# Editing a minibinder against a DUF3800 domain-containing protein

The target is a DUF3800 domain-containing protein from Streptomycetaceae, possibly represented here by a single domain. Its binding site consists mainly of an N-terminal loop rich in leucine and proline, together with a nearby strand and helix and loop residues from later in the chain.

Target sequence: MDEVTPLLPEAILPFRLLKVPHVAKFGTVATRIFYLDDSGTVDTGFIVYGWLEIDIVYWSRALRCWLDFRKKLYRDTGIPADFEIHSTKFINGRDRPSTDARWNRSKENRRVVAQQALAQLAYMPSARAGAVYRCTDKKGAAYGEERAAVYTATLHHLDRQLAGSGDHGIIVMDGDGSDLSYQREHRKLKLATRHIVEDPWFAASDTNQPVQVADLLAYTAYQATLKHAGKKFMWDWWGRHLPAADVPLHL

The binder has 87 residues and meets this site through helix 1, helix 3 and the loop preceding helix 3.

Starting binder sequence: SSEEDEEEDRLKSELKALLSALEAAAKAKDVKGVAEAARKIKALLDGHDVDPERKRYVLGAVKYVIRQVLSAIGSNPELEEVLRELG

Structure prediction before any mutation:
Amino acid sequence: MDEVTPLLPEAILPFRLLKVPHVAKFGTVATRIFYLDDSGTVDTGFIVYGWLEIDIVYWSRALRCWLDFRKKLYRDTGIPADFEIHSTKFINGRDRPSTDARWNRSKENRRVVAQQALAQLAYMPSARAGAVYRCTDKKGAAYGEERAAVYTATLHHLDRQLAGSGDHGIIVMDGDGSDLSYQREHRKLKLATRHIVEDPWFAASDTNQPVQVADLLAYTAYQATLKHAGKKFMWDWWGRHLPAADVPLHL
Amino acid sequence: SSEEDEEEDRLKSELKALLSALEAAAKAKDVKGVAEAARKIKALLDGHDVDPERKRYVLGAVKYVIRQVLSAIGSNPELEEVLRELG
């Protein structure tokens, strides 16, 4: 254990712990948006889906918290609030996010920011994180088929959770909608009983910041489960910064 | 109300002390101290009307600490049972 690194997150004591007594709850049914992305490669044999979920009632407040974080990040680091953060490029030093070239050369600066971004989820009303993974030795087209099977299993997992609470969900993914395989997997859910409504919606990550958060969550879960020797610095980020989230689920 | 603010302050004071004890026991790899602190944290939160999301967050942080201890010392039946107790 690293004695200099805190074991406990900072977000425990600053928040009110007791329920707010005058907040009335009307009904128990919610609609949640799941911003979902994948991680993993055929070379490692990992297939990972990670997501950020937000109750639509709190969507505007949750997004404001994130945008305020991005504004503060700009003041602290020179990374423009509209800069598209791609987690693998960002963490591995393959982009120039800051207007300050000295900032960009430090991998430690990038790791601090990525961890701050993960920790920000605790401040976002209704926000929850989740991930699933599978390991496979399949290659080529068989790997692609396995990715589709894991996506279907992810949908069934989320659908069962939504059914258990009486909630409904909408899936938003990075992309232009040209890959019809995701739509096909959604249509395997039984229309009469499914709680995930619609085919997936697609949003470009350069204009949708919650999709960028899903990218970070998927990559973090990937490294937490794969444990690549060159990424030891982030193996514990999921558990450390997302204590309210379940550990990534093996499908 | 000022009664609820006083309860919040007492809860935070007690929680702060228990979290400090947990972290110290964990750094020392003191299995009994970790188990004792973790159980006391759960009992403290169970004894108040804590927001469910905040409770999940705090207990999740306690579980993370226990898992770090287990990673350092290997399997331990008492700490594994405490993990189950925390949910």

All structures and outcomes are computational predictions, and none has been confirmed by experiment. Each mutant is made from, and compared with, the best design so far, called the reference.

## R56→W

Binder R56, in helix 3, rests against target A244 and lies near the like charge of target R128. With tryptophan here, the mutant underperforms severely in silico. It has no reliable placement on the target, so contacts cannot explain the loss. The bulky indole may cost more than removing the repulsion gains.

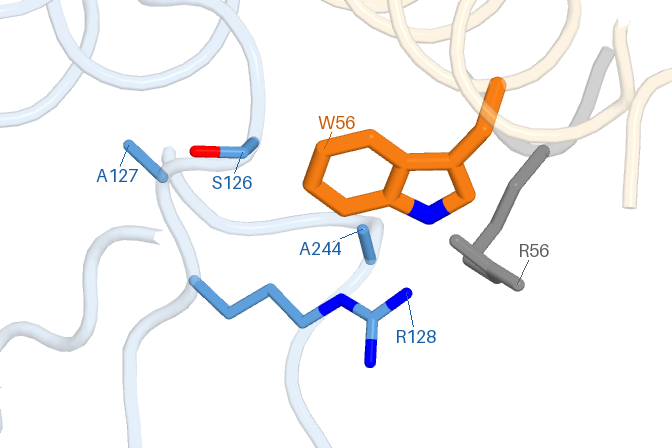
R56→W beside target R128 and A244, with the old side chain gray, the new one orange and target residues blue. Here and below, any dashes link polar atoms that lie close in one sampled model; the discussion ignores those that don't recur across predictions.

## G60→Y

Tyrosine replaces binder G60, a helix 3 residue that just grazes target P243. The edit is predicted to destabilize the complex greatly. The binding mode becomes uncertain, plausibly because the helix passes too close to the target to admit a ring.

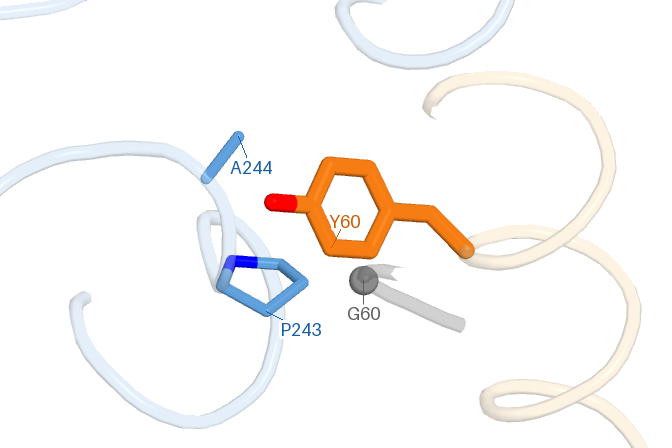
G60→Y near target P243 and A244.

## E8→K

In helix 1, binder E8 contacts target R16, L17 and L18 and hydrogen-bonds to the backbone of both leucines. Reversing its charge leaves predicted binding about the same, and the reference stands. The lysine only brushes target L18, and the salt bridge from binder D5 to target R16 disappears. New contacts elsewhere, including binder L15 with target L17, may compensate.

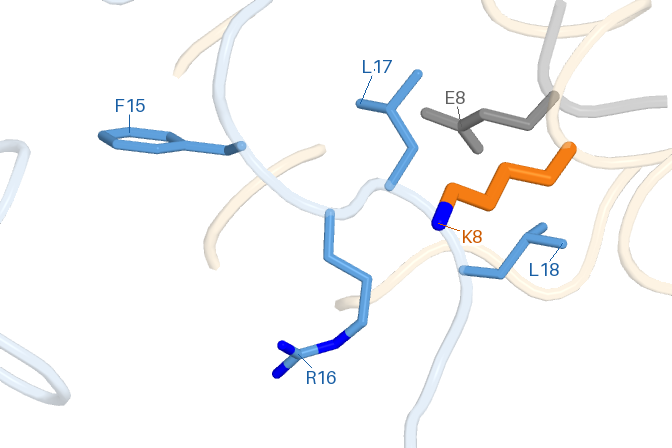
E8→K alongside target R16, L17 and L18.

## L11→F and E23→Y

Two helix 1 positions become aromatic. Binder L11 lies against target L17 and L18, while binder E23 touches target L7 and L8 and hydrogen-bonds to the L7 backbone. The mutant is predicted to bind far more weakly. The binder shifts, its F11 meeting target R94 and its Y23 finding no consistent partner. Either ring could be responsible for disturbing the fit along the loop.

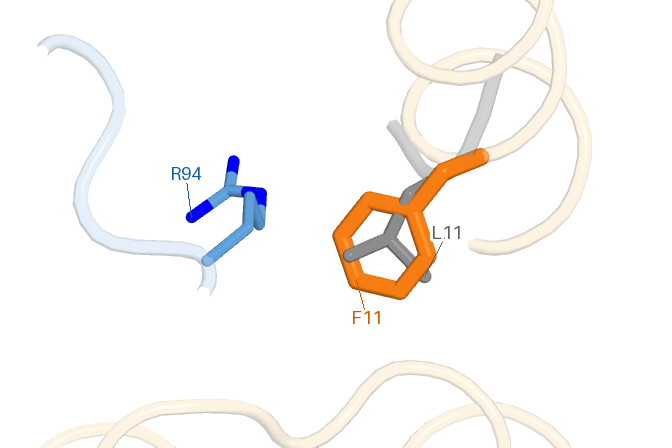
L11→F near target R94, with the old binder laid onto the new pose.

## E4→F and E7→M

Early in helix 1, binder E4 touches target P21 and binder E7 touches target L18. Making both hydrophobic has little effect in silico, and neither edit is kept. The phenylalanine spreads across target R16, L18, K19 and P21, while methionine retains the L18 contact. Extra coverage at this end of the site apparently adds little.

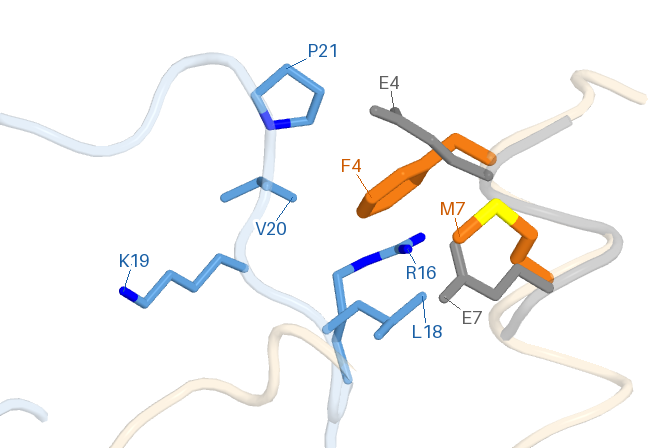
E4→F and E7→M with target R16, L18, K19 and P21.

## R54→Q

Binder R54, in helix 3, leans on target F15. Shortening it to neutral glutamine is predicted to destabilize the complex severely. No dependable arrangement emerges. Arginine's reach and flat, charged tip often suit an aromatic neighbor, and glutamine may be an inadequate substitute.

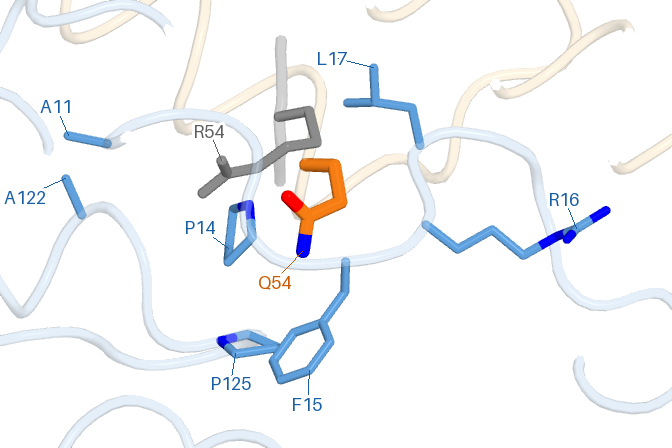
R54→Q among target A11, F15, A122 and P125.

## G60→E

Glutamate is placed where binder G60 lightly touches target P243. This mutant falls far below the reference in silico. Like the tyrosine mutant, it cannot be positioned with confidence. The same result from such different side chains suggests a shortage of space.

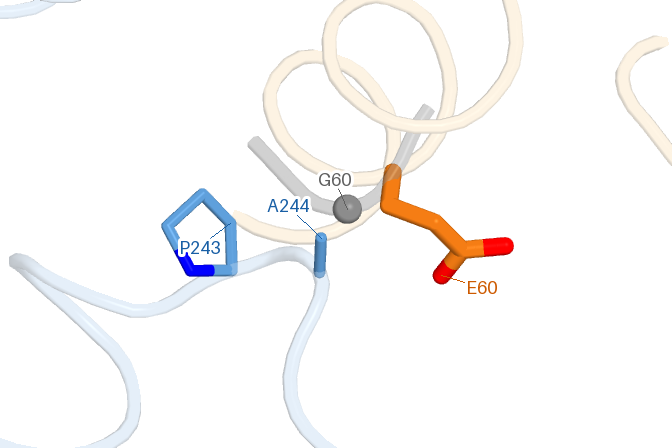
G60→E near target P243 and A244.

## A61→P

Binder A61, within helix 3, nestles against target P9 and P243. With proline in its place, predicted binding is much weaker. The modelled complex is too uncertain for contacts to be read, but proline lacks the amide hydrogen needed for helical bonding and probably distorts the helix.

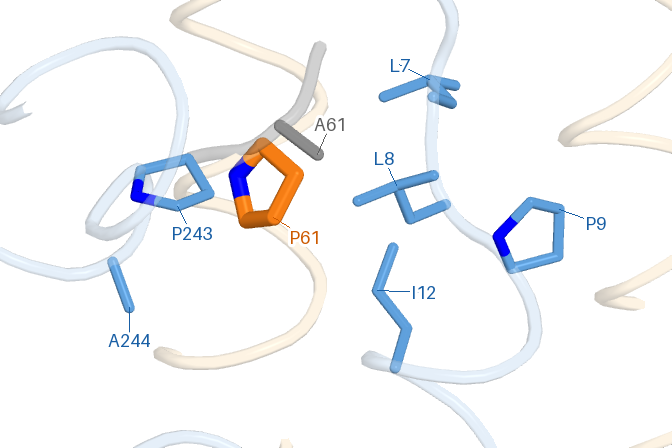
A61→P with target P9, I12 and P243.

## K12→A and G60→P

Binder K12, in helix 1, hydrogen-bonds to the backbone of target L13 and F15 and touches target L17, while binder G60 skims target P243. Changed to alanine and proline respectively, they give a mutant that greatly underperforms in silico. No clear binding mode remains. The effects cannot be separated, although proline inside helix 3, at an already sensitive position, is the likelier cause.

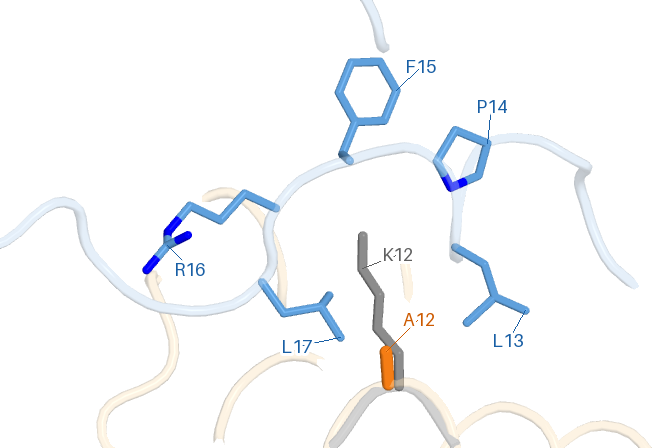
K12→A near target L13, F15 and L17, with the mutant laid onto the earlier design's pose.

## R54→I

Isoleucine replaces binder R54, the neighbor of target F15. The mutant is predicted to bind more weakly. The binder shifts, bringing the isoleucine against target I12. Some new contacts form, but binder L19 leaves target L8 and binder D49 loses its salt bridge to target K19. Nonpolar contact may make isoleucine less damaging than glutamine, though neither seems to reproduce arginine's fit.

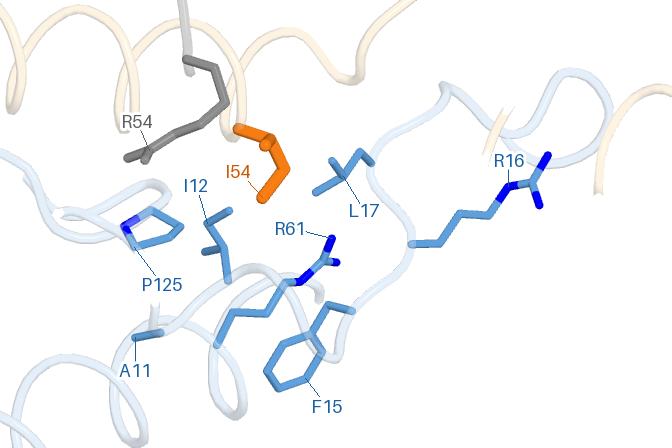
R54→I among target A11, I12 and F15.

## K12→E and V58→I

These edits reverse the charge of binder K12, which bonds to the backbone of target L13 and F15, and enlarge binder V58, which meets target I12 from helix 3. Predicted stability is essentially unchanged, so the reference stays. Both new residues make only glancing contact, glutamate with target L13 and L17 and isoleucine with target I12 and L17. Added contacts from binder L15, L19 and K27 may offset the lost hydrogen bonds.

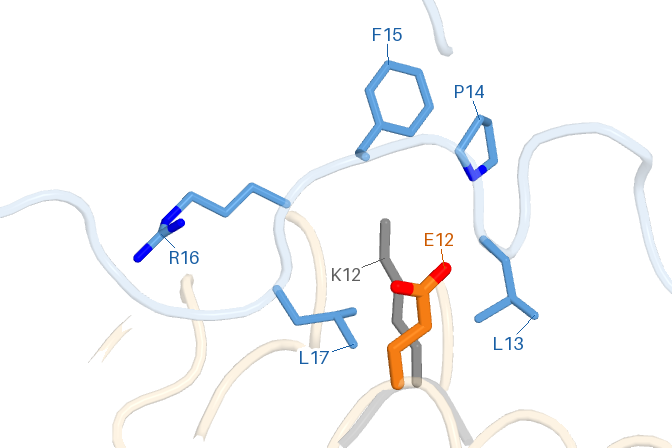
K12→E beside target L13, F15 and L17.

## V65→I

Binder V65, in helix 3, sits against target L7 and L8. The isoleucine mutant performs on a par with the reference in silico and is not adopted. It keeps both contacts and also reaches target P6, suggesting that this nonpolar patch accommodates an extra carbon without rewarding it.

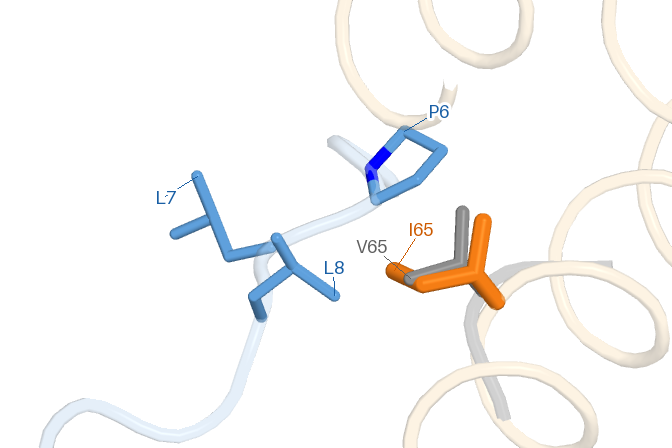
V65→I with target P6, L7 and L8.

## E23→I

Binder E23 contacts target L7 and L8 and hydrogen-bonds to the L7 backbone. Substituting isoleucine is predicted to destabilize the complex. The new side chain scarcely reaches target L7, and binder L19 loses target L8. Although the target's side chains here are hydrophobic, its exposed backbone probably favors a hydrogen-bond acceptor.

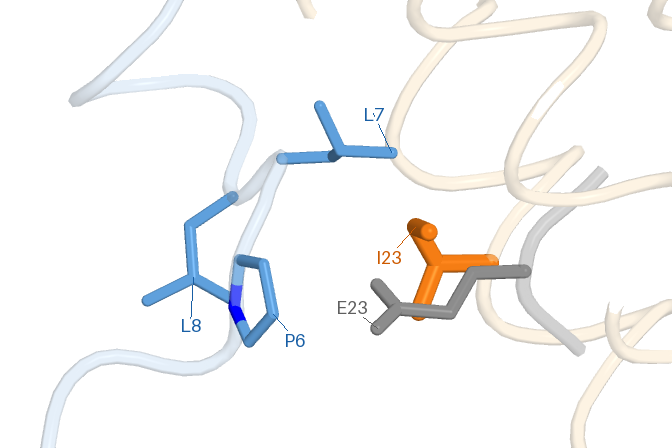
E23→I beside target P6, L7 and L8.

## D5→T and E53→Y

Each edit removes a salt bridge: binder D5, in helix 1, pairs with target R16, and binder E53, in helix 3, with target R128. The mutant outperforms the reference in silico and replaces it, carrying both edits forward. Threonine makes no persistent contact, whereas tyrosine lies against target R128 and A244. A broad ring may serve better here than a salt bridge competing with water, but neither edit is tested alone, so the credit remains unassigned.

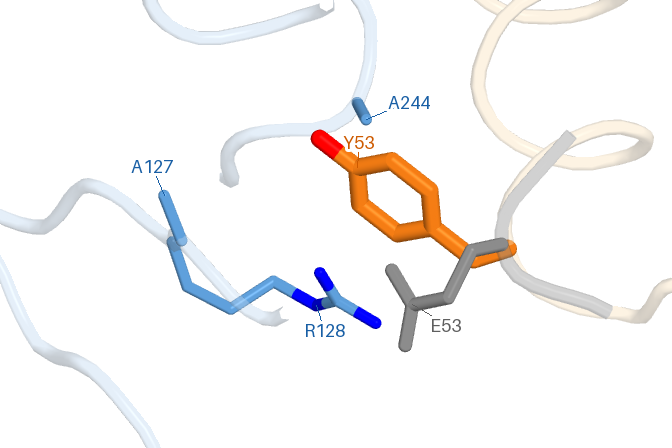
E53→Y with target A127, R128 and A244.

## E23→A

In the new reference, binder E23 still touches target L7 and bonds to its backbone. Trimmed to alanine, it yields a mutant predicted to bind more weakly. Alanine contacts target P6 instead, binder L19 again loses target L8, and binder K27 loses its hydrogen bond to the backbone of target E3. Together with the isoleucine result, this suggests that glutamate holds the target's N-terminal segment in place.

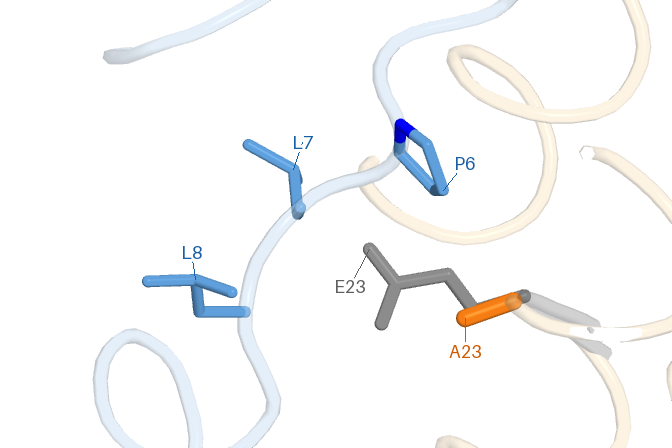
E23→A beside target P6, L7 and L8.

## K12→Q

Glutamine removes the charge of binder K12, the hydrogen-bond donor to the backbone of target L13 and F15. Predicted binding hardly moves, and lysine is retained. Glutamine preserves both bonds and touches target L17. As the earlier glutamate mutant also implies, positive charge seems unnecessary here.

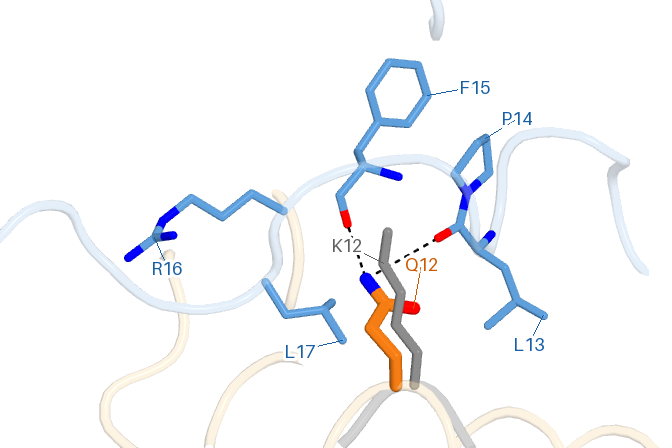
K12→Q near target L13, F15 and L17.

## Y57→H

From helix 3, binder Y57 reaches into a pocket lined by target P9, A11, I12, A122, P243 and A244. The histidine mutant underperforms by a wide margin in silico. Its ring touches only target F15 and P243, and binder E23 and K27 lose their hydrogen bonds to the target backbone. Smaller and more polar, histidine probably fills this nonpolar pocket poorly.

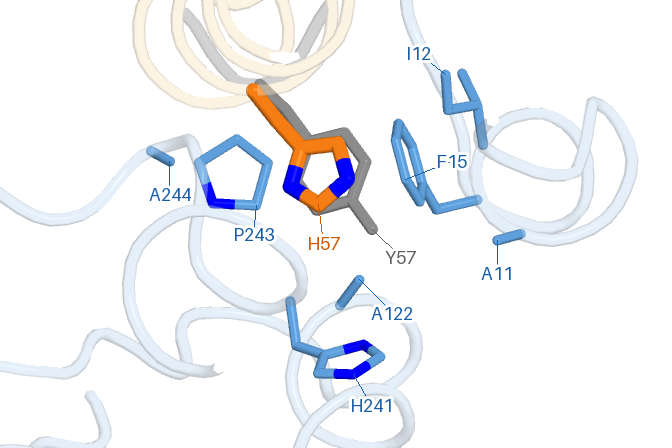
Y57→H among target I12, F15, A122 and P243.

## Y64→F

Binder Y64, in helix 3, lies across target D236, G239 and R240 and hydrogen-bonds to D236. Removing its hydroxyl is predicted to stabilize the complex, and the edit is kept. Phenylalanine holds the same neighbors without the hydrogen bond, while binder K12 gains contact with target L13 and binder E23 with target L8. The ring appears to be what matters, and the hydroxyl's bond may not repay the cost of shedding water.

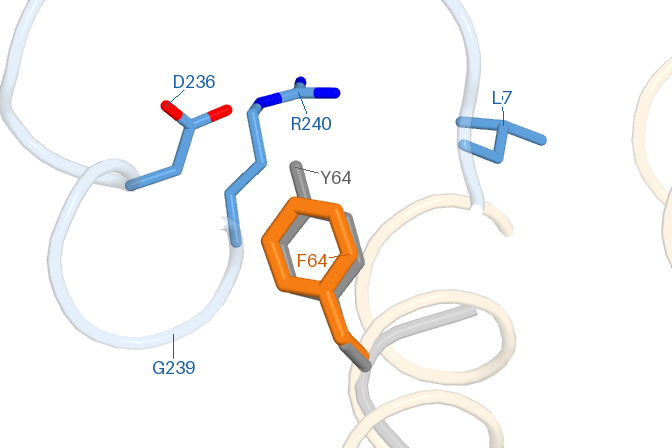
Y64→F with target D236, G239 and R240.

## The design carrying D5→T, E53→Y and Y64→F

The best design overall combines these three edits. It far outperforms the starting binder in silico, and its interface is predicted with confidence.

Final binder sequence: SSEETEEEDRLKSELKALLSALEAAAKAKDVKGVAEAARKIKALLDGHDVDPYRKRYVLGAVKFVIRQVLSAIGSNPELEEVLRELG

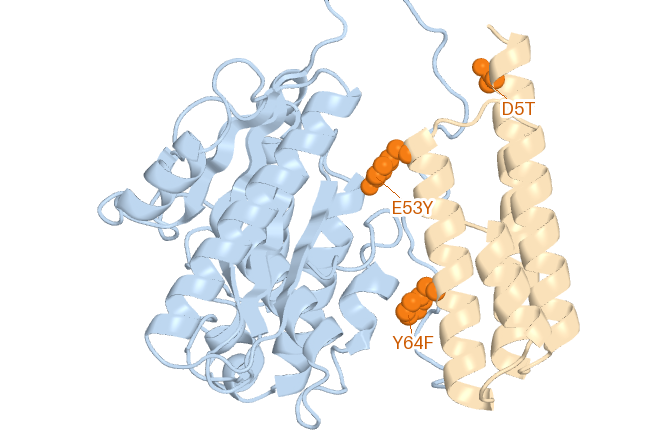
The final complex, with the target pale blue, the binder pale orange and the side chains that differ from the start as orange spheres.

## What the predictions favor

The predictions favor an intact helix 3 fitted closely between the target's N-terminal loop and its C-terminal region. On the binder, this means tyrosine at 57 to fill the nonpolar pocket, arginines at 54 and 56, glycine at 60 and alanine at 61. Phenylalanine is preferred to tyrosine at 64, and tyrosine at 53 is favored at least in combination with threonine at 5.

Along the target's N-terminal loop, the modelled interface pairs hydrophobic contact from binder L11, L15 and L19 with hydrogen bonds to the target backbone. Among the bonding residues edited, binder E23 shows the clearest preference, with glutamate favored over nonpolar replacements. Binder positions 4, 7, 8, 12, 58 and 65 tolerate some change, though without predicted gain.

The changes to avoid are proline within helix 3, larger side chains at 60, tryptophan at 56, shorter substitutes for binder R54 or Y57, and loss of the carboxylate at 23. Neither extra contacts nor the mere presence of a salt bridge or hydrogen bond guarantees tighter predicted binding.